# A nanobody interface on the BolA-like protein IbaG

Target, the acid stress-induced BolA-like protein IbaG/YrbA from Gammaproteobacteria: MSADEVKALLEQALPDTTFEVEGGGAKFSVRAIGDIFAGKRPVQRQQTIYGVLNDKIASGEIHAVTMALFTPDEWSAQEN

Starting binder, a nanobody (VHH): EVQLVESGGGLVQAGGSLGLSCSASGLILSLGLNGWYRQAPGKQREFVARIVGVSSTKYADTVKGRFTISRDNAKNTVYLQMNSLKPEDTAVYYCSSLTLSRRRYWGQGTLVTVSS

The two are predicted to dock like this:
Amino acid sequence: MSADEVKALLEQALPDTTFEVEGGGAKFSVRAIGDIFAGKRPVQRQQTIYGVLNDKIASGEIHAVTMALFTPDEWSAQEN
Amino acid sequence: EVQLVESGGGLVQAGGSLGLSCSASGLILSLGLNGWYRQAPGKQREFVARIVGVSSTKYADTVKGRFTISRDNAKNTVYLQMNSLKPEDTAVYYCSSLTLSRRRYWGQGTLVTVSS
């Protein structure tokens, strides 16, 4: 799969979250900013992303995903 | 070159409405966190509103229920609709975009004056 295809899957499922996806083949890096992560611990945030990509992981089209997942408040606080 | 250009500022009577827009070039607004800030004379710049994704919004308490942020991705433009304006809303309003690369961009501002 391409990074653009992974990004499109994520955006379709989570339209209120902004994504940047890098990588290719079967290994990808995902950065996301969304209010959906508020009140969630890191593992819960990861499960949100895995839930979207589950079919592609099961098929072997995605083998590894590195994640950096933030709320908008967390993201804004780092440079305000 | 990245540019954010605000427009729509002006003089309006208290209780009136005004719509601001911010057009972006050199940068895709939907790929980041977009916001409005304002600075009144003699005061620090303060947060007004922000949007992320399709419709995930947040507002300062002082503008909740009166102001609405939105974005048109096809026009690469973010908006601030301001209703029930008060003299306390008088400020220079700045558009901002915070990218996923942690770069923050600012427009040059548009002046809003609310007369009593």
């Amino acid at each position: 799969m391409s990074a653009d295809e992974v990004k499109a899957l994520l955006e379709q499922a989570l339209p209120d979250t902004t994504f940047e996806v890098e990588g290719g083949g079967a290994k990808f890096s995902v950065r996301a900013i969304g209010d959906i992560f508020a009140g969630k611990r890191p593992v819960q945030r990861q499960q949100t992303i895995y839930g979207v990509l589950n079919d592609k992981i099961a098929s072997g089209e995605i083998h590894a995903v590195t994640m950096a997942l933030f709320t908008p408040d967390e993201w804004s606080a780092q440079e305000n | 070159e990245v540019q954010l250009v605000e427009s729509g500022g002006g003089l309006v009577q208290a209780g009136g409405s005004l719509g601001l827009s911010c057009s972006a070039s050199g940068l895709i607004l939907s790929l980041g966190l977009n916001g409005w800030y304002r600075q009144a004379p003699g005061k620090q710049r303060e947060f007004v509103a922000r949007i992320v994704g399709v419709s995930s919004t947040k507002y300062a308490d002082t503008v909740k229920g009166r102001f609405t942020i939105s974005r048109d991705n096809a026009k690469n433009t973010v908006y601030l609709q301001m209703n029930s304006l008060k003299p306390e809303d008088t400020a220079v309003y700045y558009c901002s975009s915070l990218t996923l690369s942690r770069r923050r961009y600012w427009g040059q501002g548009t002046l809003v004056t609310v007369s009593s």

The site spanned the target's P15–T17 loop, the strands carrying T18–E22 and R31–I33, the nearby D35, and a C-terminal helix and tail running from P72 to N80. In the starting design, the binder's CDR2 made polar contacts with target D16, D35 and D73, while residues from CDR1 and CDR2 gathered around target P72. CDR3 lay against both the strands and the helix.

Residues were numbered sequentially along each chain, without an antibody numbering scheme. All structures and all changes in binding came from computation, not experiment. Each variant was built on, and compared with, the best design up to that point, called the reference.

## The CDR3 flank and the C-terminal helix

L31E+R102Y+R104L ranked lower than the starting design, which remained the reference. Binder R102 had rested against target W75 and Q78 and hydrogen-bonded to Q78, whereas L31 had only grazed target K7 and T18, and R104 target S76 and N80. The variant could not be placed reliably, so its contacts were unknown. Removing two arginines and adding a glutamate may have suited this acidic site poorly.

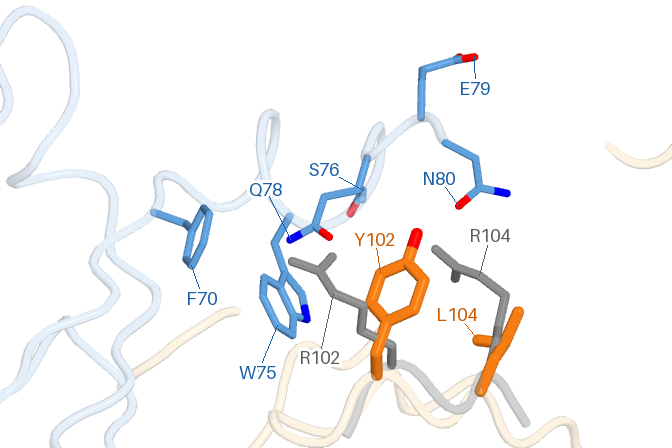
R102Y and R104L near target W75, S76, Q78 and N80, with old side chains in gray, new ones in orange and target residues in blue. Dashes in these pictures mark polar contacts in a single prediction; the text counts only contacts that most of the models share.

V52I+S101V+R102F scored far below the reference. Binder V52 had sat against target I33 and P72, S101 had made marginal contact with target E20 and W75, and R102 had lain along the helix. No dependable binding geometry emerged. All three mutations added nonpolar bulk or changed its shape, so a poorer fit was plausible, but their effects could not be separated.

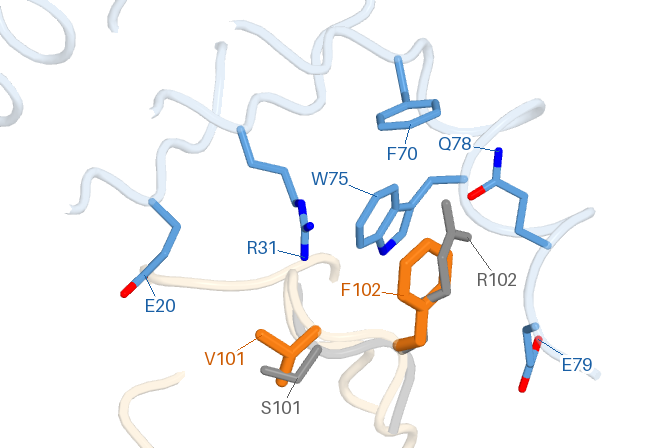
R102F and S101V with target E20, R31, W75 and Q78.

## CDR2 and the target's aspartates

V54A+K58R ranked about level with the reference and was not carried forward. Binder A54 kept valine's packing and main-chain hydrogen bond with target P15, although the backbone hydrogen bond to target D16 disappeared. Binder R58 formed the same salt bridge to target D73 as the lysine had. Position 54 thus seemed to need little side-chain bulk, and position 58 appeared to accept either basic residue.

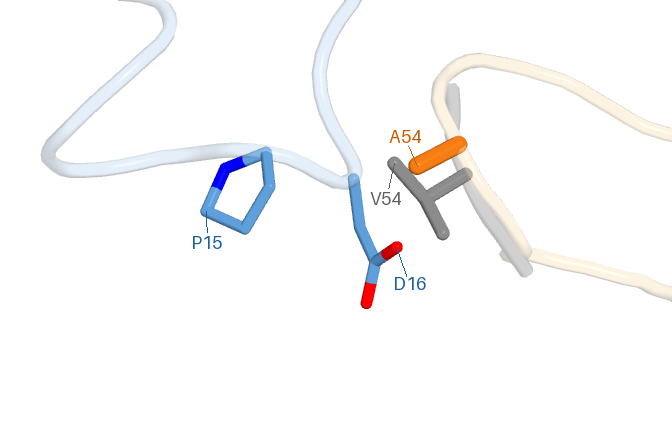
V54A beside target P15 and D16.

With K58T alone, the modelled interface deteriorated sharply. The binder's lysine had paired with target D73, and without it the nanobody had no well-defined position on the target. Threonine is short and uncharged and cannot form that salt bridge. Together with the tolerance of arginine, this single mutation suggested that a long, positively charged side chain was important here.

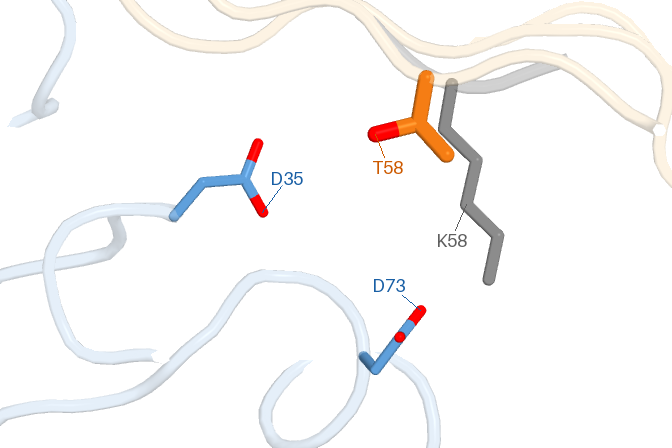
K58T with target D35 and D73.

## The nonpolar center and its borders

L33F+L100S+R102K ranked far worse than the reference. Binder L100 had covered target T18, F19, E20 and I33, with a backbone hydrogen bond to R31. Binder L33 had leaned on target P72, and R102 on target W75 and Q78. The new complex was too uncertain to interpret. A small, polar serine probably left the strand surface uncovered, though the other two mutations may also have contributed.

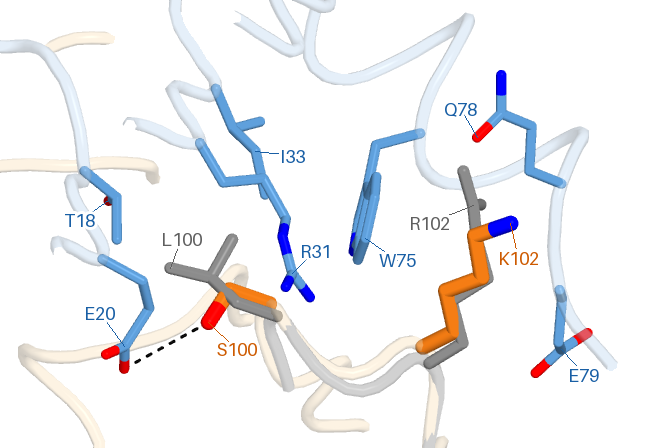
L100S and R102K among target T18, E20, I33, W75 and Q78.

S30G+V52I+R104T scored below the reference. Binder S30 had only brushed target T18, and R104 was similarly peripheral, leaving V52, against target I33 and P72, as the only well-packed residue changed. The variant gave no trustworthy arrangement. Isoleucine's extra methyl group might have crowded that spot, or glycine might have loosened CDR1, but the contacts did not settle the matter.

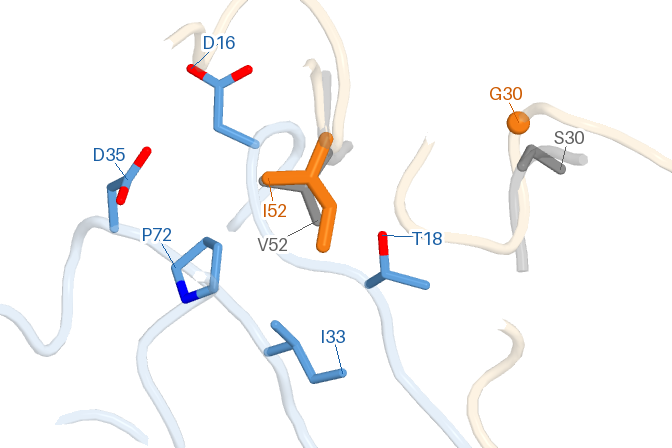
V52I and S30G near target T18, I33 and P72.

G32S+L100Y ranked far lower than the reference. Binder G32 had been just within reach of target T18, part of the strand surface covered by L100. The variant's placement was unresolved. A rigid aromatic ring may have fitted poorly where leucine had lain, and replacing glycine could also have restricted the CDR1 backbone.

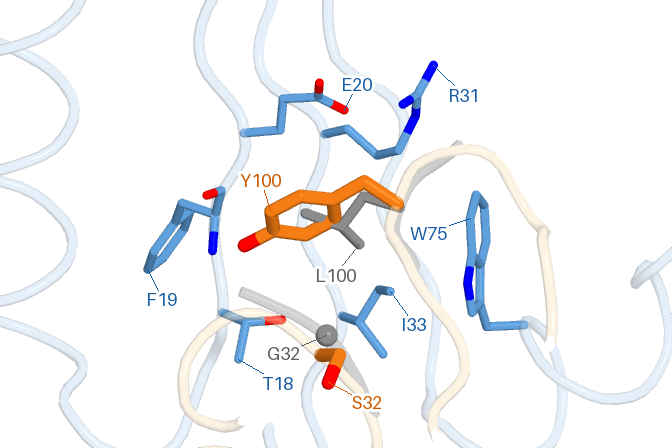
L100Y and G32S with target T18, F19, E20, R31 and I33.

For L33I+V52E, the modelled interface deteriorated greatly. Both original binder residues had touched the ring of target P72, and V52 had also met target I33. No new contacts could be assigned with confidence. Glutamate would have brought a charge to a nonpolar patch close to target D35, a likely penalty, while the altered branching at binder position 33 may have disturbed the same cluster.

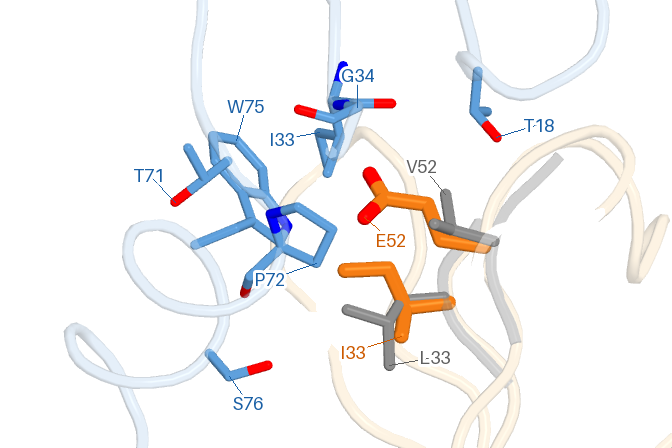
V52E and L33I, laid onto the earlier design's pose, near target I33, P72 and W75.

S55F+L98Q+R104G scored far below the reference. Binder S55 had hydrogen-bonded to target D16 through both backbone and side chain, L98 had packed against target W75 and S76, and R104 had made little contact. The prediction did not settle on a binding mode. Phenylalanine removed a hydroxyl from a polar contact, and glutamine put a polar group into a packing contact, so either mismatch could have been responsible.

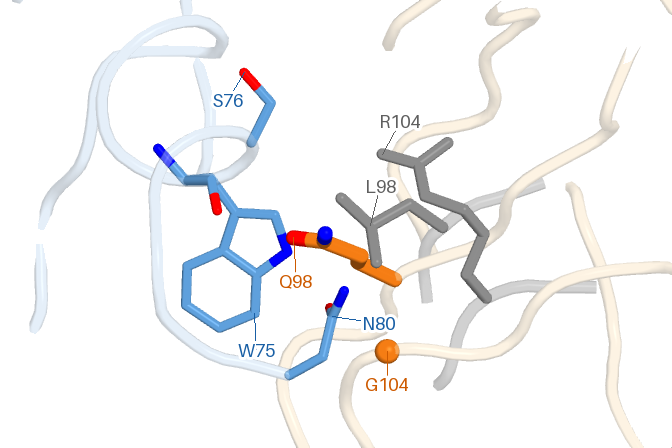
L98Q and R104G beside target W75, S76 and N80.

L33G+V52I+S55R ranked much worse than the reference. Binder L33 and V52 had flanked target P72, and S55 had engaged target D16. Arginine can in principle pair with aspartate, but the model was too uncertain to show such a pair. Glycine removed a whole side chain from the cluster around the proline, which may have contributed, as may the loss of the serine hydroxyl.

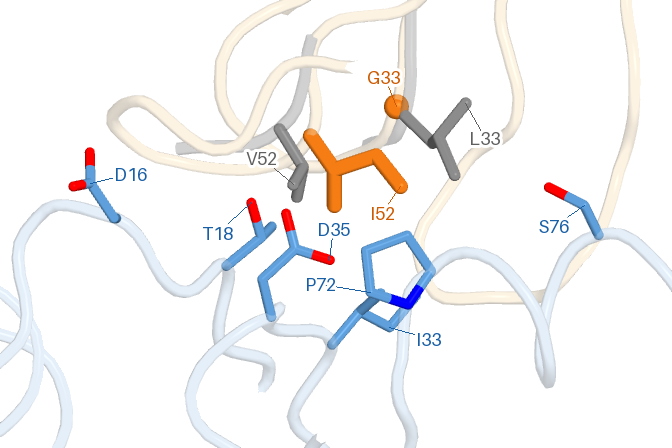
V52I and L33G, superimposed on the earlier design's pose, with target I33, D35 and P72.

R50Y+S56K also ranked far lower. Binder R50 had formed a salt bridge with target D35 and lain against P72, while binder S56 had hydrogen-bonded to the same aspartate and touched target D16. No credible docking was obtained. Both partners of D35 had been replaced at once, and the result suggested that a positive charge at a nearby position could not substitute for their particular geometry.

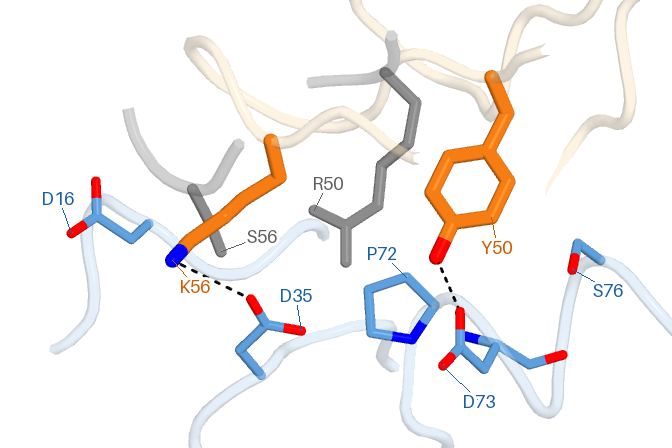
R50Y and S56K near target D16, D35, P72 and D73.

## CDR3 between the strands and the helix

With L100I+R102Q+R104G, the modelled interface deteriorated markedly. The mutations altered the binder's contact with the strands at L100, its contact with target W75 and Q78 at R102, and the loosely engaged R104. The resulting contacts could not be established. Isoleucine branches closer to the backbone than leucine and may have covered the strands less well, and the loop also lost two positive charges.

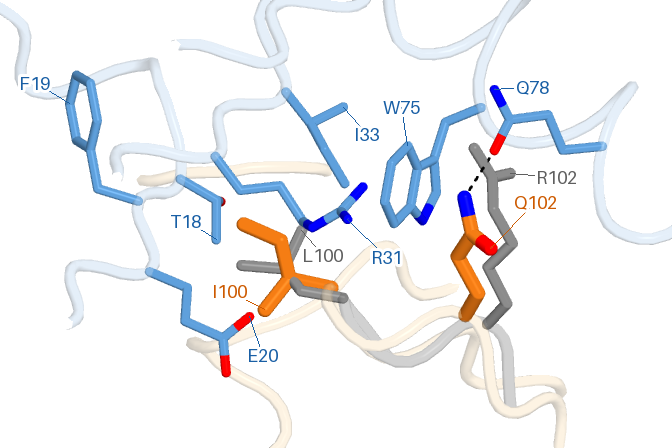
L100I and R102Q with target T18, E20, I33, W75 and Q78.

T99L+R102L scored far below the reference. Binder T99 had made a backbone hydrogen bond to target W75, against which R102 had also packed. The variant lacked a reliable orientation on the target. Because a backbone bond does not require threonine, the old contacts offered no clear explanation, although the two leucines might have changed the shape of the loop.

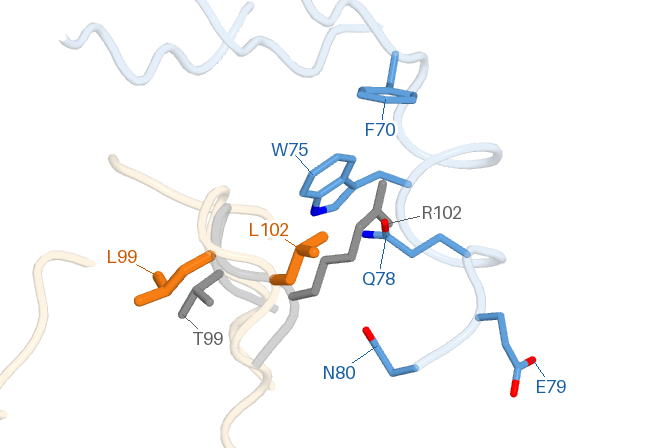
R102L and T99L beside target F70, W75 and Q78.

L98I+L100R ranked far worse than the reference. The binder's two leucines had supplied nonpolar packing on either side of CDR3, L98 against target W75 and S76 and L100 against the strands. Where their replacements lay remained uncertain. Despite the nearby target E20, arginine may have been poorly accommodated over target I33, and the branching of isoleucine may have fitted the helix less well.

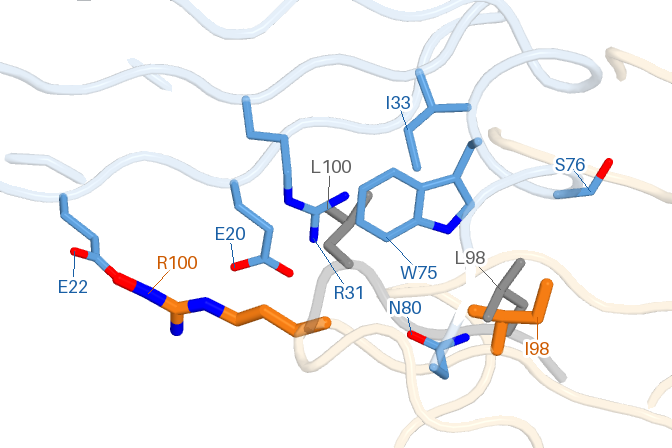
L100R and L98I among target E20, R31, I33, W75 and S76.

V54A+L100M scored far above the starting design and became the new reference. Binder M100 retained the packing against target F19, E20 and I33 and the backbone hydrogen bond to R31, and it now packed against R31 in place of T18. Binder A54 kept its contacts with target P15 but not the bond to D16. Elsewhere, binder S101 and R102 gained backbone hydrogen bonds to target N80, and R102 reached target E79.

Since V54A had been part of a neutral variant, L100M was the likelier cause, although it was never tested alone. Flexible, unbranched methionine may have adapted to the strands in a way that let CDR3 engage the target's tail.

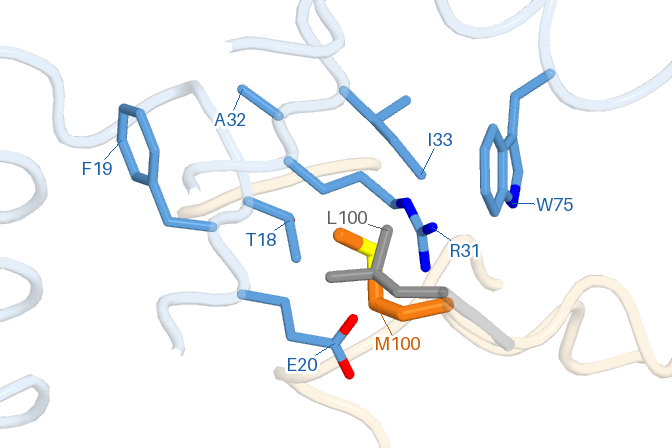
L100M with target T18, F19, E20, R31 and I33.

R102A, added to V54A+L100M, ranked higher and was carried forward. The binder's alanine gave up arginine's hydrogen bond to target Q78 and its contact with E79, yet kept the packing against W75 and Q78 and the main-chain bond with N80. Binder M100 gained contact with target T18 and lost its backbone bond to R31. The arginine side chain was therefore dispensable in this background, perhaps because a methyl group supplied enough packing without immobilizing a long chain.

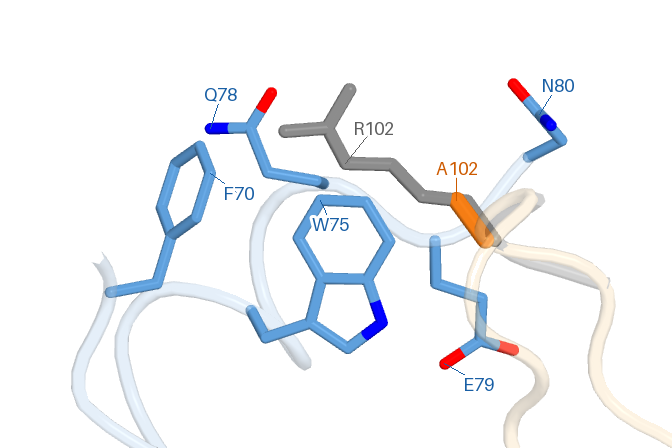
R102A beside target W75, Q78, E79 and N80.

With L31N+A54R+S101K, the modelled interface improved over the reference carrying R102A, and all three mutations were retained. Binder N31 hydrogen-bonded to target K7, which leucine had scarcely reached. Binder R54 preserved the contacts with target P15 and added a salt bridge to D16. Binder K101 exchanged serine's backbone bond to target N80 for salt bridges with E20 and E22. Better charge complementarity was a plausible explanation, but no single mutation could be credited.

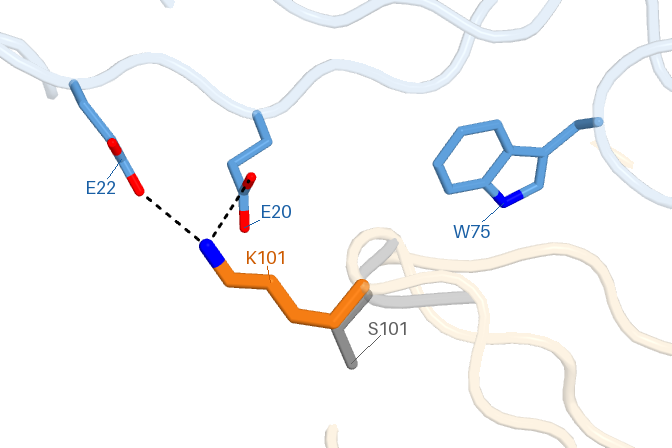
S101K with target E20, E22 and W75.

## The interface as a whole

The best design carried L31N+V54R+L100M+S101K+R102A relative to the start and ranked far above it. Its interface was predicted with confidence and included a salt bridge between the unmutated binder R104 and target E79.

Best design: EVQLVESGGGLVQAGGSLGLSCSASGLILSNGLNGWYRQAPGKQREFVARIVGRSSTKYADTVKGRFTISRDNAKNTVYLQMNSLKPEDTAVYYCSSLTMKARRYWGQGTLVTVSS

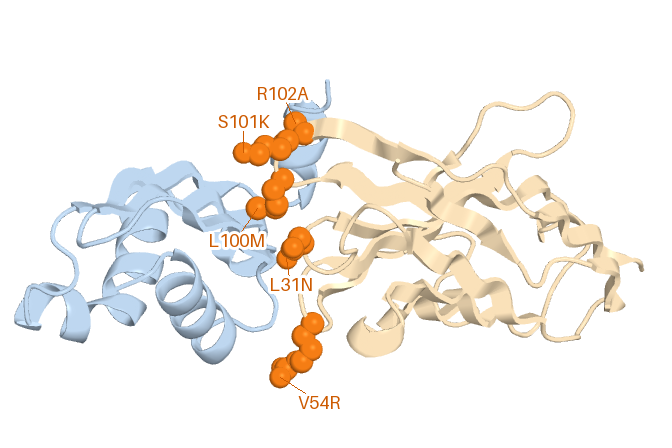
The whole final complex, with the target in pale blue, the binder in pale orange and the side chains that differ from the start as orange spheres.

The predictions favored a closely fitted nonpolar center. Binder M100 lay across the target's strands, V52 against target I33, L33 against target P72, and L98 against target W75 and S76. Alanine sufficed at binder position 102, where the backbone bonded to target N80. Main-chain hydrogen bonds from binder positions 53–55 and 99 further secured the loops.

Around this center, the predictions favored basic side chains facing the target's carboxylates: binder R50 with D35, R54 with D16, K101 with E20 and E22, R104 with E79, and lysine or arginine at 58 with D73. The evidence was most direct for position 58. Small polar binder residues completed the rim, with S55 and S56 at target D16 and D35, and N31 at target K7.

The clearest change to avoid was replacing the basic residue at binder position 58 with a short, neutral one. The predictions also disfavored variants that replaced the partners of target D35, altered binder L33, V52 or L98, or put serine, tyrosine, isoleucine or arginine at position 100, although each of these changes was tested only alongside others.